User: The target is a peptide-binding protein from Bacteroidota, possibly just one domain of it, and the binder is a 63-residue minibinder.

Target sequence: MSLLEKYKALTDAATAAGITDLAVREQEGILYVDGTAADGATKDHLWETYNLIDPNFASADLVLNVNVAANAAVTHAKVITQSSNLNIRKGPGTDQPVVGKAAHGEIITLVNRSNGLWWLVRTADGEEGYCYAQYLEPQP

Starting binder: MSKSELKEMKFELYEMIMYILLVEKRGKLSNEEKKILREIREEMMEILKEVIAMIAEAEKEEQ

A model of the two together, with the target as the first chain:
């Protein structure tokens, strides 16, 4: 019995539940099922379906990487410059005056990410301004 | 413990048991290391059974 046949009930359940970015692939004797569930109940249903197929957790032939969609506002970011401080500017753009700096590795507040290139941030000291987004890593 | 907290614990147990099983069966480990991982996985499976039962009991009280 192929892994696809063995786990058909699981992959069918994922399709029926509307899992987004659903990807099913077999590699080196392991079936990988990846995707994004709309809520925790959907993730729960997939795990229960797996448990019906392999109730003793003995097969070692499946990886289920289905996580609930991130729907909370991300409120913090890490400064991921290589080593330097990150300029905080009055407005979005390299032509805008620098009004502060954030240190390499500092965790700062993300105020607004609606601009795709320049994100509005606030430091612990209360300095607010725009940073180039490529040097910020959102923290969940 | 709330039903919501029990369900989250259930997810964490499923994921840890699956990870331990993969390491146990496909990792490059000594026989003693495999035995230790199997014992941990089996204990976690017993905890999982208890958590599932607690969820079922909580759902019965809500109905």
């Amino acid at each position: 019995m192929s892994l696809l046949e063995k786990y058909k009930a699981l992959t069918d359940a994922a399709t029926a539940a509307g899992i987004t970015d659903l990807a099913v692939r077999e590699q080196e004797g392991i079936l990988y099922v990846d995707g994004t569930a709309a809520d925790g109940a959907t993730k729960d249903h997939l795990w229960e379906t797996y448990n019906l197929i392999d109730p003793n957790f003995a097969s070692a032939d499946l990886v289920l990487n289905v996580n609930v969609a991130a729907n909370a506002a991300v409120t913090h970011a890490k400064v991921i410059t290589q080593s330097s401080n990150l300029n905080i500017r009055k407005g979005p753009g390299t032509d805008q005056p620098v009004v502060g700096k954030a240190a390499h590795g500092e965790i700062i507040t993300l105020v607004n990410r609606s601009n795709g290139l320049w994100w509005l941030v606030r430091t612990a000291d209360g300095e607010e301004g725009y940073c180039y987004a490529q040097y910020l890593e959102p923290q969940p | 413990m709330s039903k919501s907290e029990l369900k989250e614990m259930k997810f964490e147990l499923y994921e840890m048991i699956m990870y331990i099983l993969l390491v146990e069966k496909r990792g490059k480990l000594s026989n003693e290391e495999k035995k230790i991982l199997r014992e941990i996985r089996e204990e976690m499976m017993e905890i999982l059974k208890e958590v599932i039962a607690m969820i079922a009991e909580a759902e019965k009280e809500e109905q």

What does the site look like?

Model: On the target, a helix presents Lys43, Asp44, Trp47, Glu48, Tyr50 and Asn51. Beside it lie a loop carrying Phe57, Ala58 and Ala60, and strands carrying Ile30, Leu62, Val63 and Leu64. The binder lays its first helix across this surface, while its second reaches the loop. All structures and outcomes here are computed, not measured. Each design is compared with the parent sequence, the best so far, and its mutations carry forward only if it does better.

User: Characterise the binding outcome of L21M+R26S+M45E.

Model: Impaired binding is predicted, and no reliable pose emerges. In the parent sequence, binder Leu21 and Met45 rest against the target's Phe57 loop, while Arg26 hydrogen-bonds to target backbone. Shortening the arginine or putting a charge beside Phe57 could each be costly, but their effects cannot be separated.

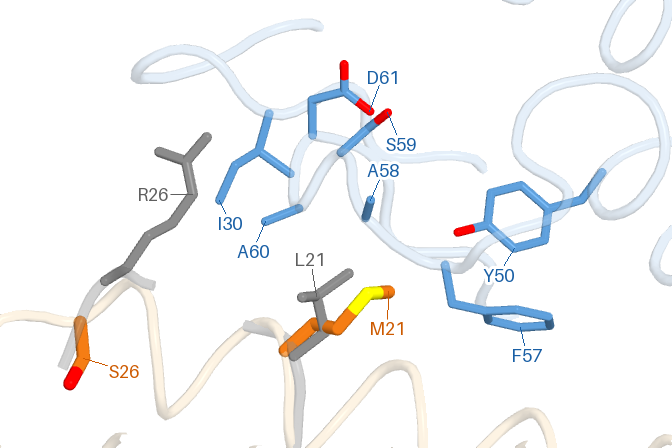
L21M and R26S overlaid on the earlier pose near target Ile30, Phe57 and Ala60, with old side chains gray, new ones orange and target residues blue. Throughout, dashed lines are the polar contacts of just the one model drawn; the text follows the consensus of the predictions, so the two can differ.

User: Does K10Y+K25M+L48I improve complementarity at the interface with the target?

Model: No, predicted binding worsens, again without a dependable pose. Binder Lys25 and Leu48 originally touch target Ala60 and Phe57, respectively. Tyrosine cannot replace Lys10's salt bridges to target Asp44 and Glu48, which is one plausible cause.

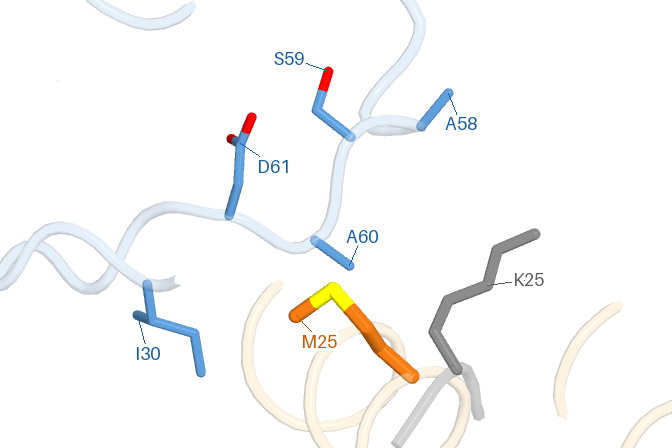
K25M overlaid on the earlier pose near target Ile30 and Ala60.

User: F11L: good idea or bad idea for binding?

Model: Good idea, predicted affinity rises. Leucine keeps phenylalanine's contacts with target Lys43, Asp44 and Trp47, and binder Tyr14 gains a hydrogen bond to target Asn51. The smaller side chain may let the helix settle more comfortably. F11L joins the parent sequence.

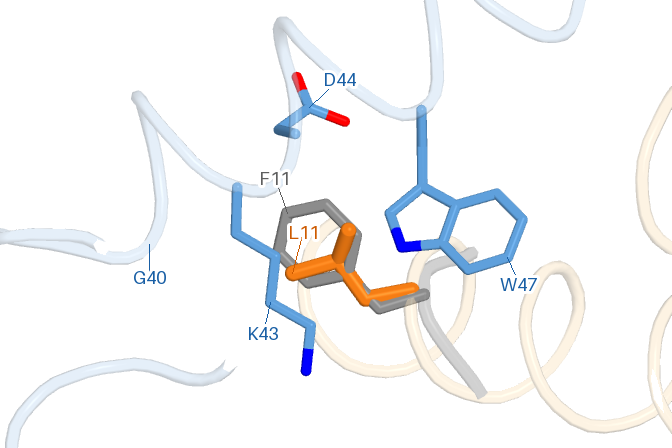
F11L beside target Lys43, Asp44 and Trp47.

User: Characterise the binding outcome of Y14F+M18A.

Model: Modelled binding is impaired. Phenylalanine keeps the packing at position 14 but loses the hydrogen bonds to target Glu48 and Asn51. Met18 spans target Trp47, Tyr50, Leu62, Val63 and Leu64, whereas alanine reaches only Trp47 and Phe57. Other loop contacts also vanish, so the cost may be shared.

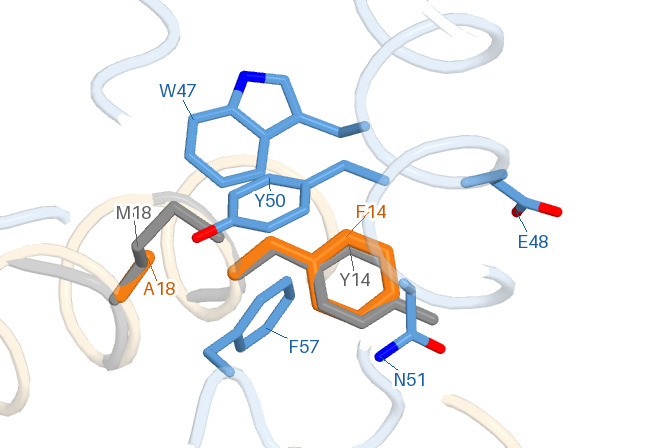
Y14F and M18A near target Trp47, Asn51 and Phe57, with the old binder overlaid on the new pose.

User: Does M18G+L22F improve complementarity with the target?

Model: No, predicted binding worsens greatly, and the binder finds no convincing placement. Glycine removes Met18's hydrophobic side chain and tends to destabilise helices. Phenylalanine may also crowd the spot where binder Leu22 meets target Ala60.

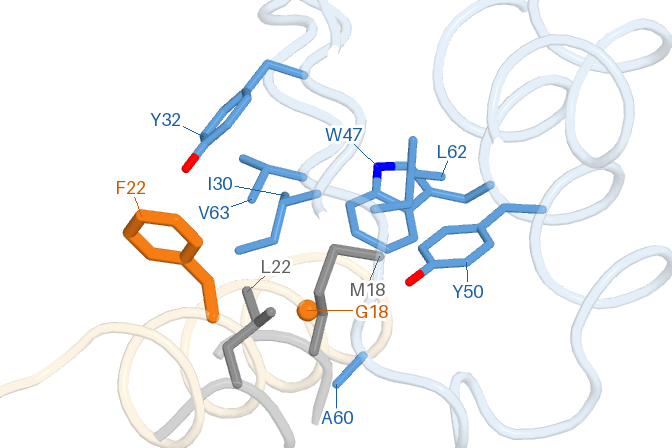
M18G and L22F near target Trp47, Tyr50 and Ala60.

User: I52K+E62M: good idea or bad?

Model: Good idea, computed affinity rises. Binder Ile52 only grazes target Asn51, while lysine also approaches Glu48, possibly adding charge attraction. Binder Tyr14 gains packing against that glutamate, though Leu48 leaves target Phe57. Binder position 62 makes no lasting contact either way. Both mutations carry forward.

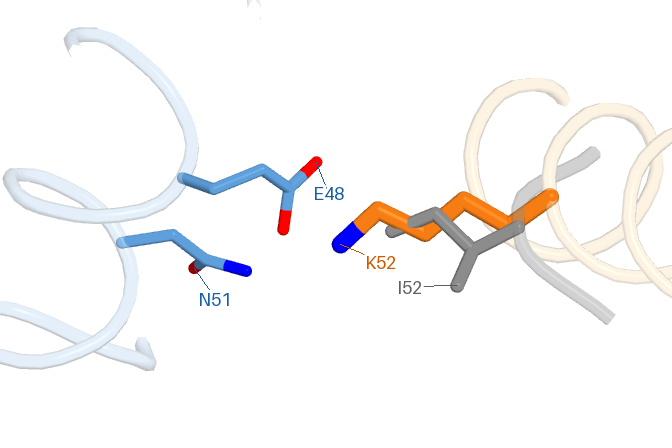
I52K beside target Glu48 and Asn51.

User: Characterise the binding outcome of L21I+L22K.

Model: Predicted binding is severely impaired. Ile21 loses leucine's contact with target Ala58, and Lys22 leaves Ala60 to merely brush Val63. The pose shifts, costing binder Met18 and Arg26 some contacts. A charge may suit this nonpolar patch poorly, although isoleucine's branching could also matter.

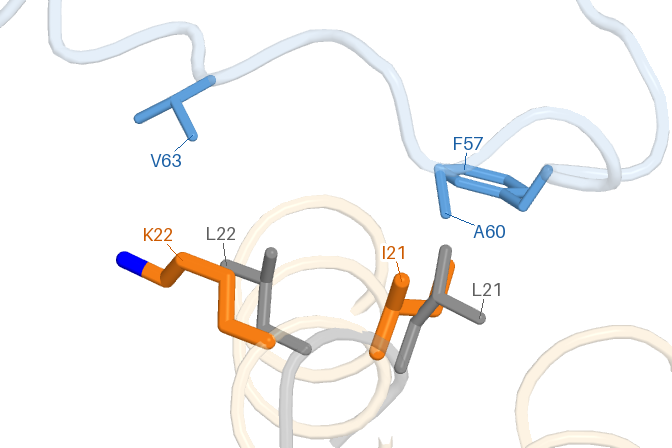
L21I and L22K near target Phe57, Ala60 and Val63, with the old binder overlaid on the new pose.

User: Does M18L+K25F improve complementarity?

Model: No, modelled binding is essentially unchanged. Leu18 keeps target Trp47, Tyr50 and Leu62 but falls short of Val63 and Leu64, and Phe25 touches Ala60 as lysine does. Leucine seems to preserve enough hydrophobic packing, but neither mutation is kept.

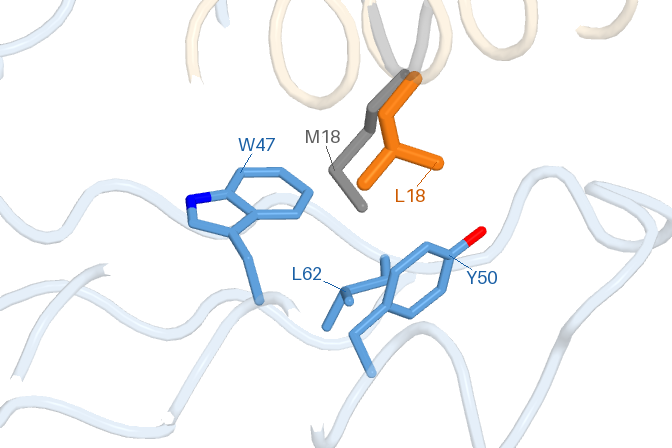
M18L near target Trp47, Tyr50 and Leu62, with the old binder overlaid on the new pose.

User: Is K7Y+L22M a good or bad idea for binding?

Model: Good idea, affinity is predicted to rise. Tyr7 leans on target Asp44, where lysine has no stable contact. Met22 keeps target Ala60 and extends to Ile30, plausibly because it is longer and more flexible than leucine. Either could help, and both enter the parent sequence.

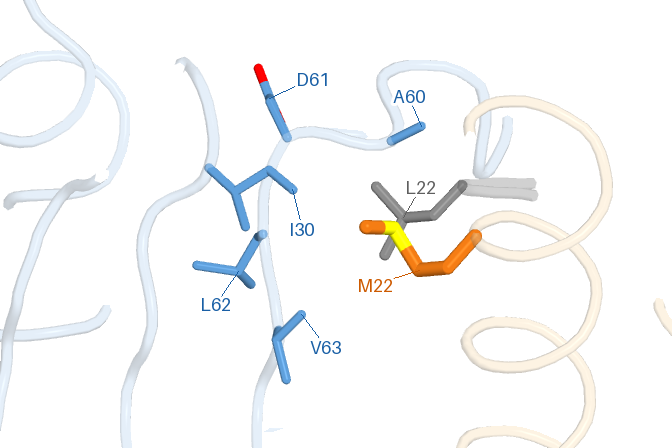
L22M beside target Ile30, Ala60 and Val63.

User: Characterise the binding outcome of M9L+R41K.

Model: Improved binding is predicted. Lys41 keeps arginine's hydrogen bond to the backbone of target Phe57, and position 9 stays off the interface. The pose shifts, with binder Leu48 regaining target Phe57 and Tyr7 leaving Asp44. These contacts don't clearly explain the gain. Both mutations are retained.

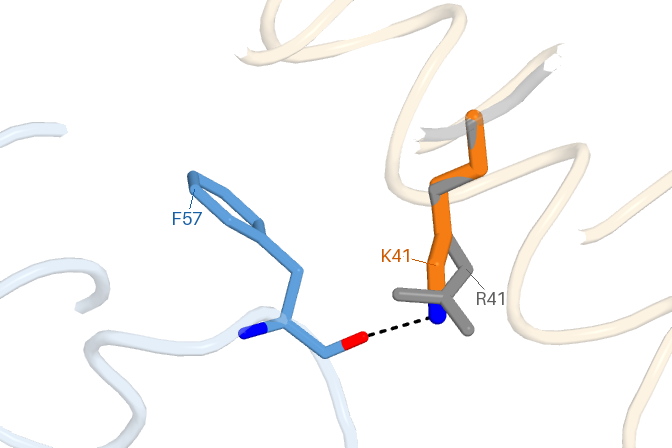
R41K near target Phe57, with the old binder overlaid on the new pose.

User: Does Y7V+K10M improve the fit to the target?

Model: No, predicted binding worsens sharply. Tyr7, here touching target Leu117, gives way to a valine with no consistent contact. Met10 touches target Asp44 but forfeits the salt bridges to it and Glu48. Both designs that remove Lys10 fare poorly, suggesting its charge matters, though neither isolates it.

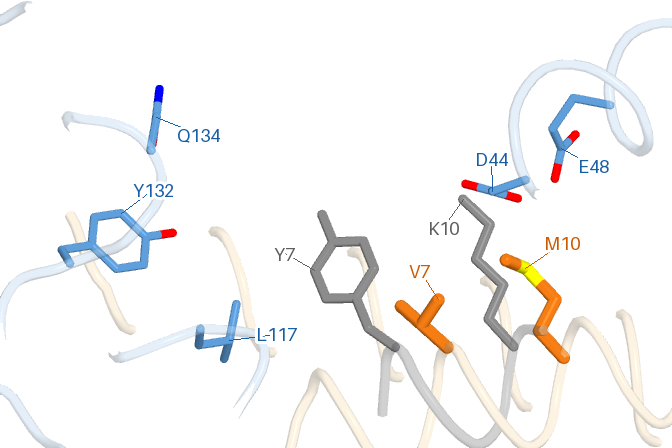
Y7V and K10M near target Asp44, Glu48 and Leu117.

User: M22T+E59L: good idea or bad?

Model: Bad idea; computed affinity drops. Threonine loses Met22's packing on target Ile30 and Ala60, and binder Arg26 loses its bonds to the backbone of target Glu28 and Gly29. Binder position 59 stays clear of the target, so the shortened side chain at 22 is the likelier cause.

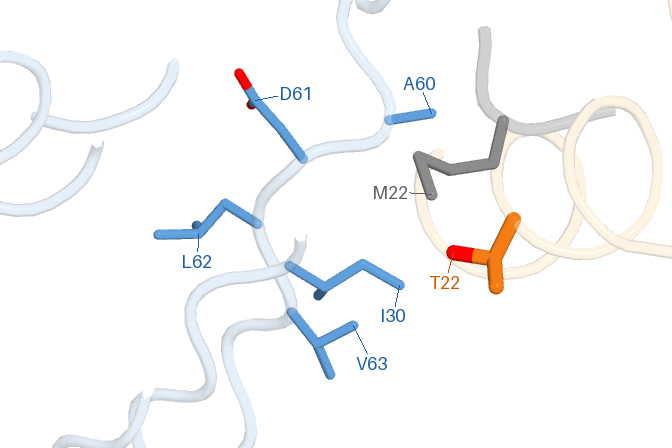
M22T near target Ile30 and Ala60.

User: Characterise the binding outcome of E5Q+E61D.

Model: Predicted binding is about the same. Neither binder position engages the target before or after, and both remain polar. The parent sequence stands.

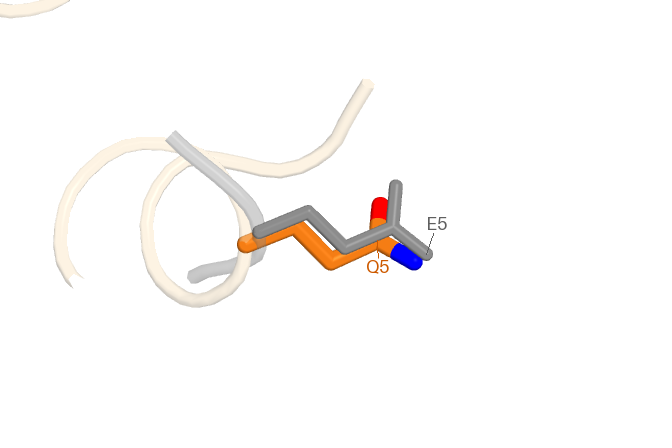
E5Q with the old binder overlaid on the new pose and no target residue near enough to draw.

User: Does M18Q improve complementarity at the interface?

Model: No, modelled binding worsens. Glutamine keeps target Trp47 and Val63 and hydrogen-bonds to the backbone of Leu64, but loses Tyr50 and Leu62 as the pose shifts. Since this mutation stands alone, it suggests that a new polar bond cannot repay the hydrophobic packing lost here.

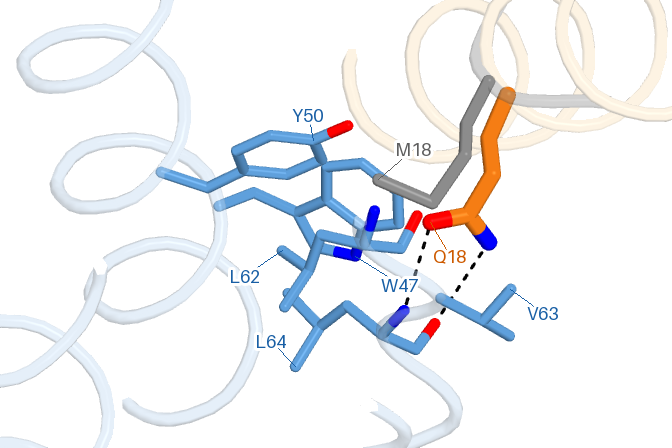
M18Q among target Trp47, Tyr50, Leu62, Val63 and Leu64.

User: Is S4E+R26H+E61K a good or bad idea?

Model: Good idea, expected affinity rises. His26 keeps arginine's packing on target Ile30 and its bond to the Ala60 backbone, but drops those to Glu28 and Gly29. Glu4, like serine, only skims target Asn115, and binder position 61 stays out of contact. The pose shifts, yet the contacts offer no clear reason for the gain. All three carry forward.

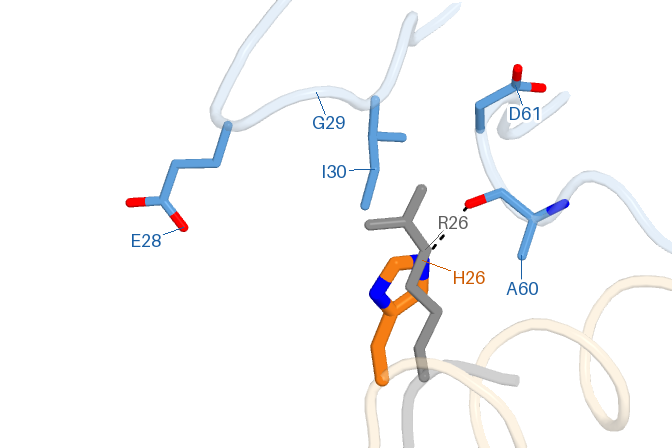
R26H near target Glu28, Gly29, Ile30 and Ala60.

User: Characterise the binding outcome of L11N+H26Y.

Model: Binding is predicted to be impaired. Asn11 keeps only target Lys43, losing leucine's contacts with Asp44 and Trp47. Tyr26 preserves histidine's interactions and adds packing on target Ala60, so the polar residue at 11 seems the likelier problem.

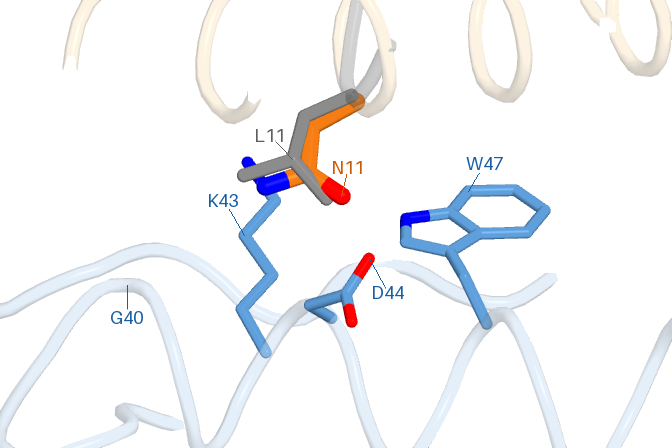
L11N near target Lys43, Asp44 and Trp47.

User: Does Y7L+K61D improve complementarity?

Model: No, computed binding barely changes. Leu7 touches target Asp44 as tyrosine does and adds Gly40, so an aromatic ring appears optional. Binder position 61 remains away from the target despite its reversed charge. Neither mutation is kept.

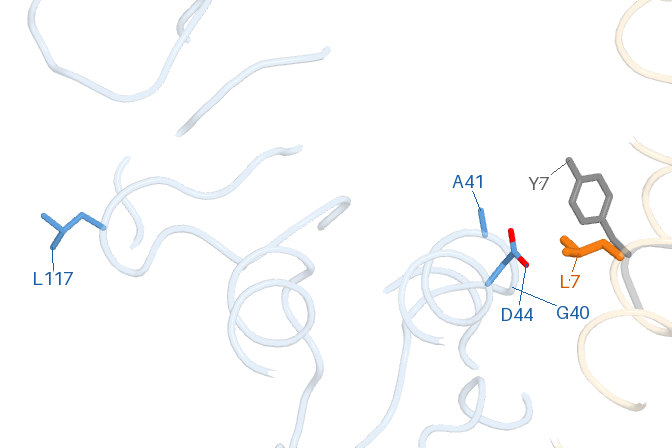
Y7L near target Gly40, Asp44 and Leu117.

User: E4D+Y14Q: good idea or bad for binding?

Model: Neither, really. Predicted binding holds steady, so the parent sequence stays. Gln14 keeps tyrosine's packing on target Trp47 and Phe57 and its hydrogen bond to Asn51, which may be enough. Its contact with target Glu48 goes, as do binder Lys52's salt bridge there and position 4's faint touch on target Asn115.

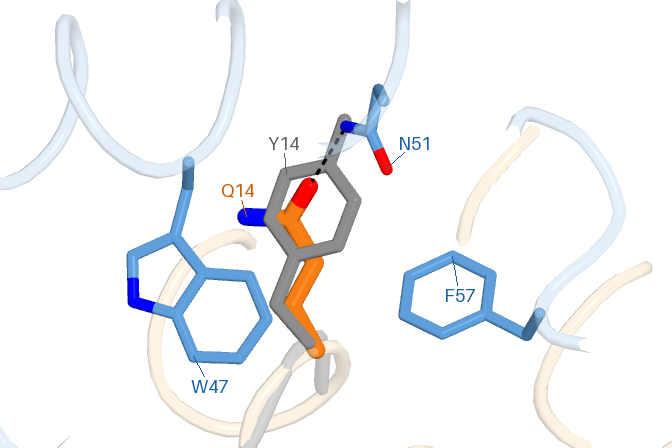
Y14Q near target Trp47, Asn51 and Phe57, with the old binder overlaid on the new pose.

User: Characterise the binding outcome of I17T+M45L.

Model: Essentially unchanged binding is predicted. Thr17 and Leu45 both still meet target Phe57, although leucine loses methionine's contact with Asn56. The ring apparently tolerates modest changes in its neighbours. Neither mutation carries forward.

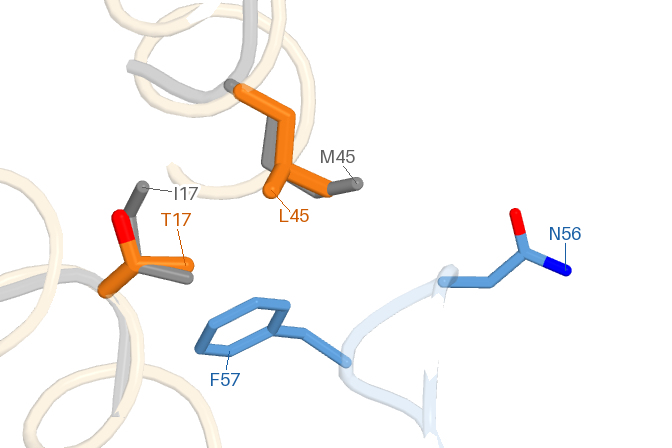
I17T and M45L near target Asn56 and Phe57, with the old binder overlaid on the new pose.

User: Which design comes out best overall?

Model: The one carrying S4E+K7Y+M9L+F11L+L22M+R26H+R41K+I52K+E61K+E62M. It is predicted to bind far better than the starting binder, with a confidently modelled interface.

Final binder: MSKEELYELKLELYEMIMYILMVEKHGKLSNEEKKILREIKEEMMEILKEVKAMIAEAEKKMQ

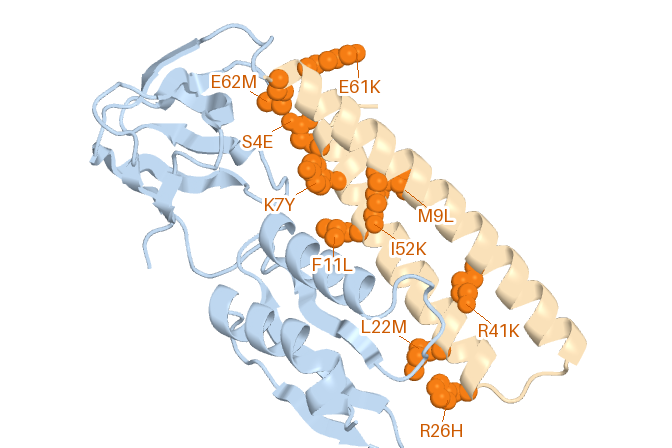
The final complex, with the target pale blue, the binder pale orange and side chains that differ from the start as orange spheres.

User: So what does this target want from a binder?

Model: The predictions favor a hydrophobic centre on the binder's first helix: leucine at 11 against target Trp47, methionine or leucine at 18 against Trp47, Tyr50 and Leu62, and methionine at 22 reaching Ile30 and Ala60. Binder positions 17, 21, 45 and 48 supply mostly nonpolar packing around target Phe57.

Around that centre, they favor complementary charges, with binder Lys10 facing target Asp44 and Glu48, Glu15 facing Lys43, and Lys52 facing Glu48. Binder position 14 suits tyrosine or glutamine, which both pack and hydrogen-bond to target Asn51. Binder His26 and Lys41 bond to the backbone of the target's loop, and position 7 accepts tyrosine or leucine.

The predictions argue against tiny or polar residues at binder position 18, polar or charged ones at 11 and 22, and removing the charge at 10. Only F11L and M18Q appear alone, so the other preferences are less certain.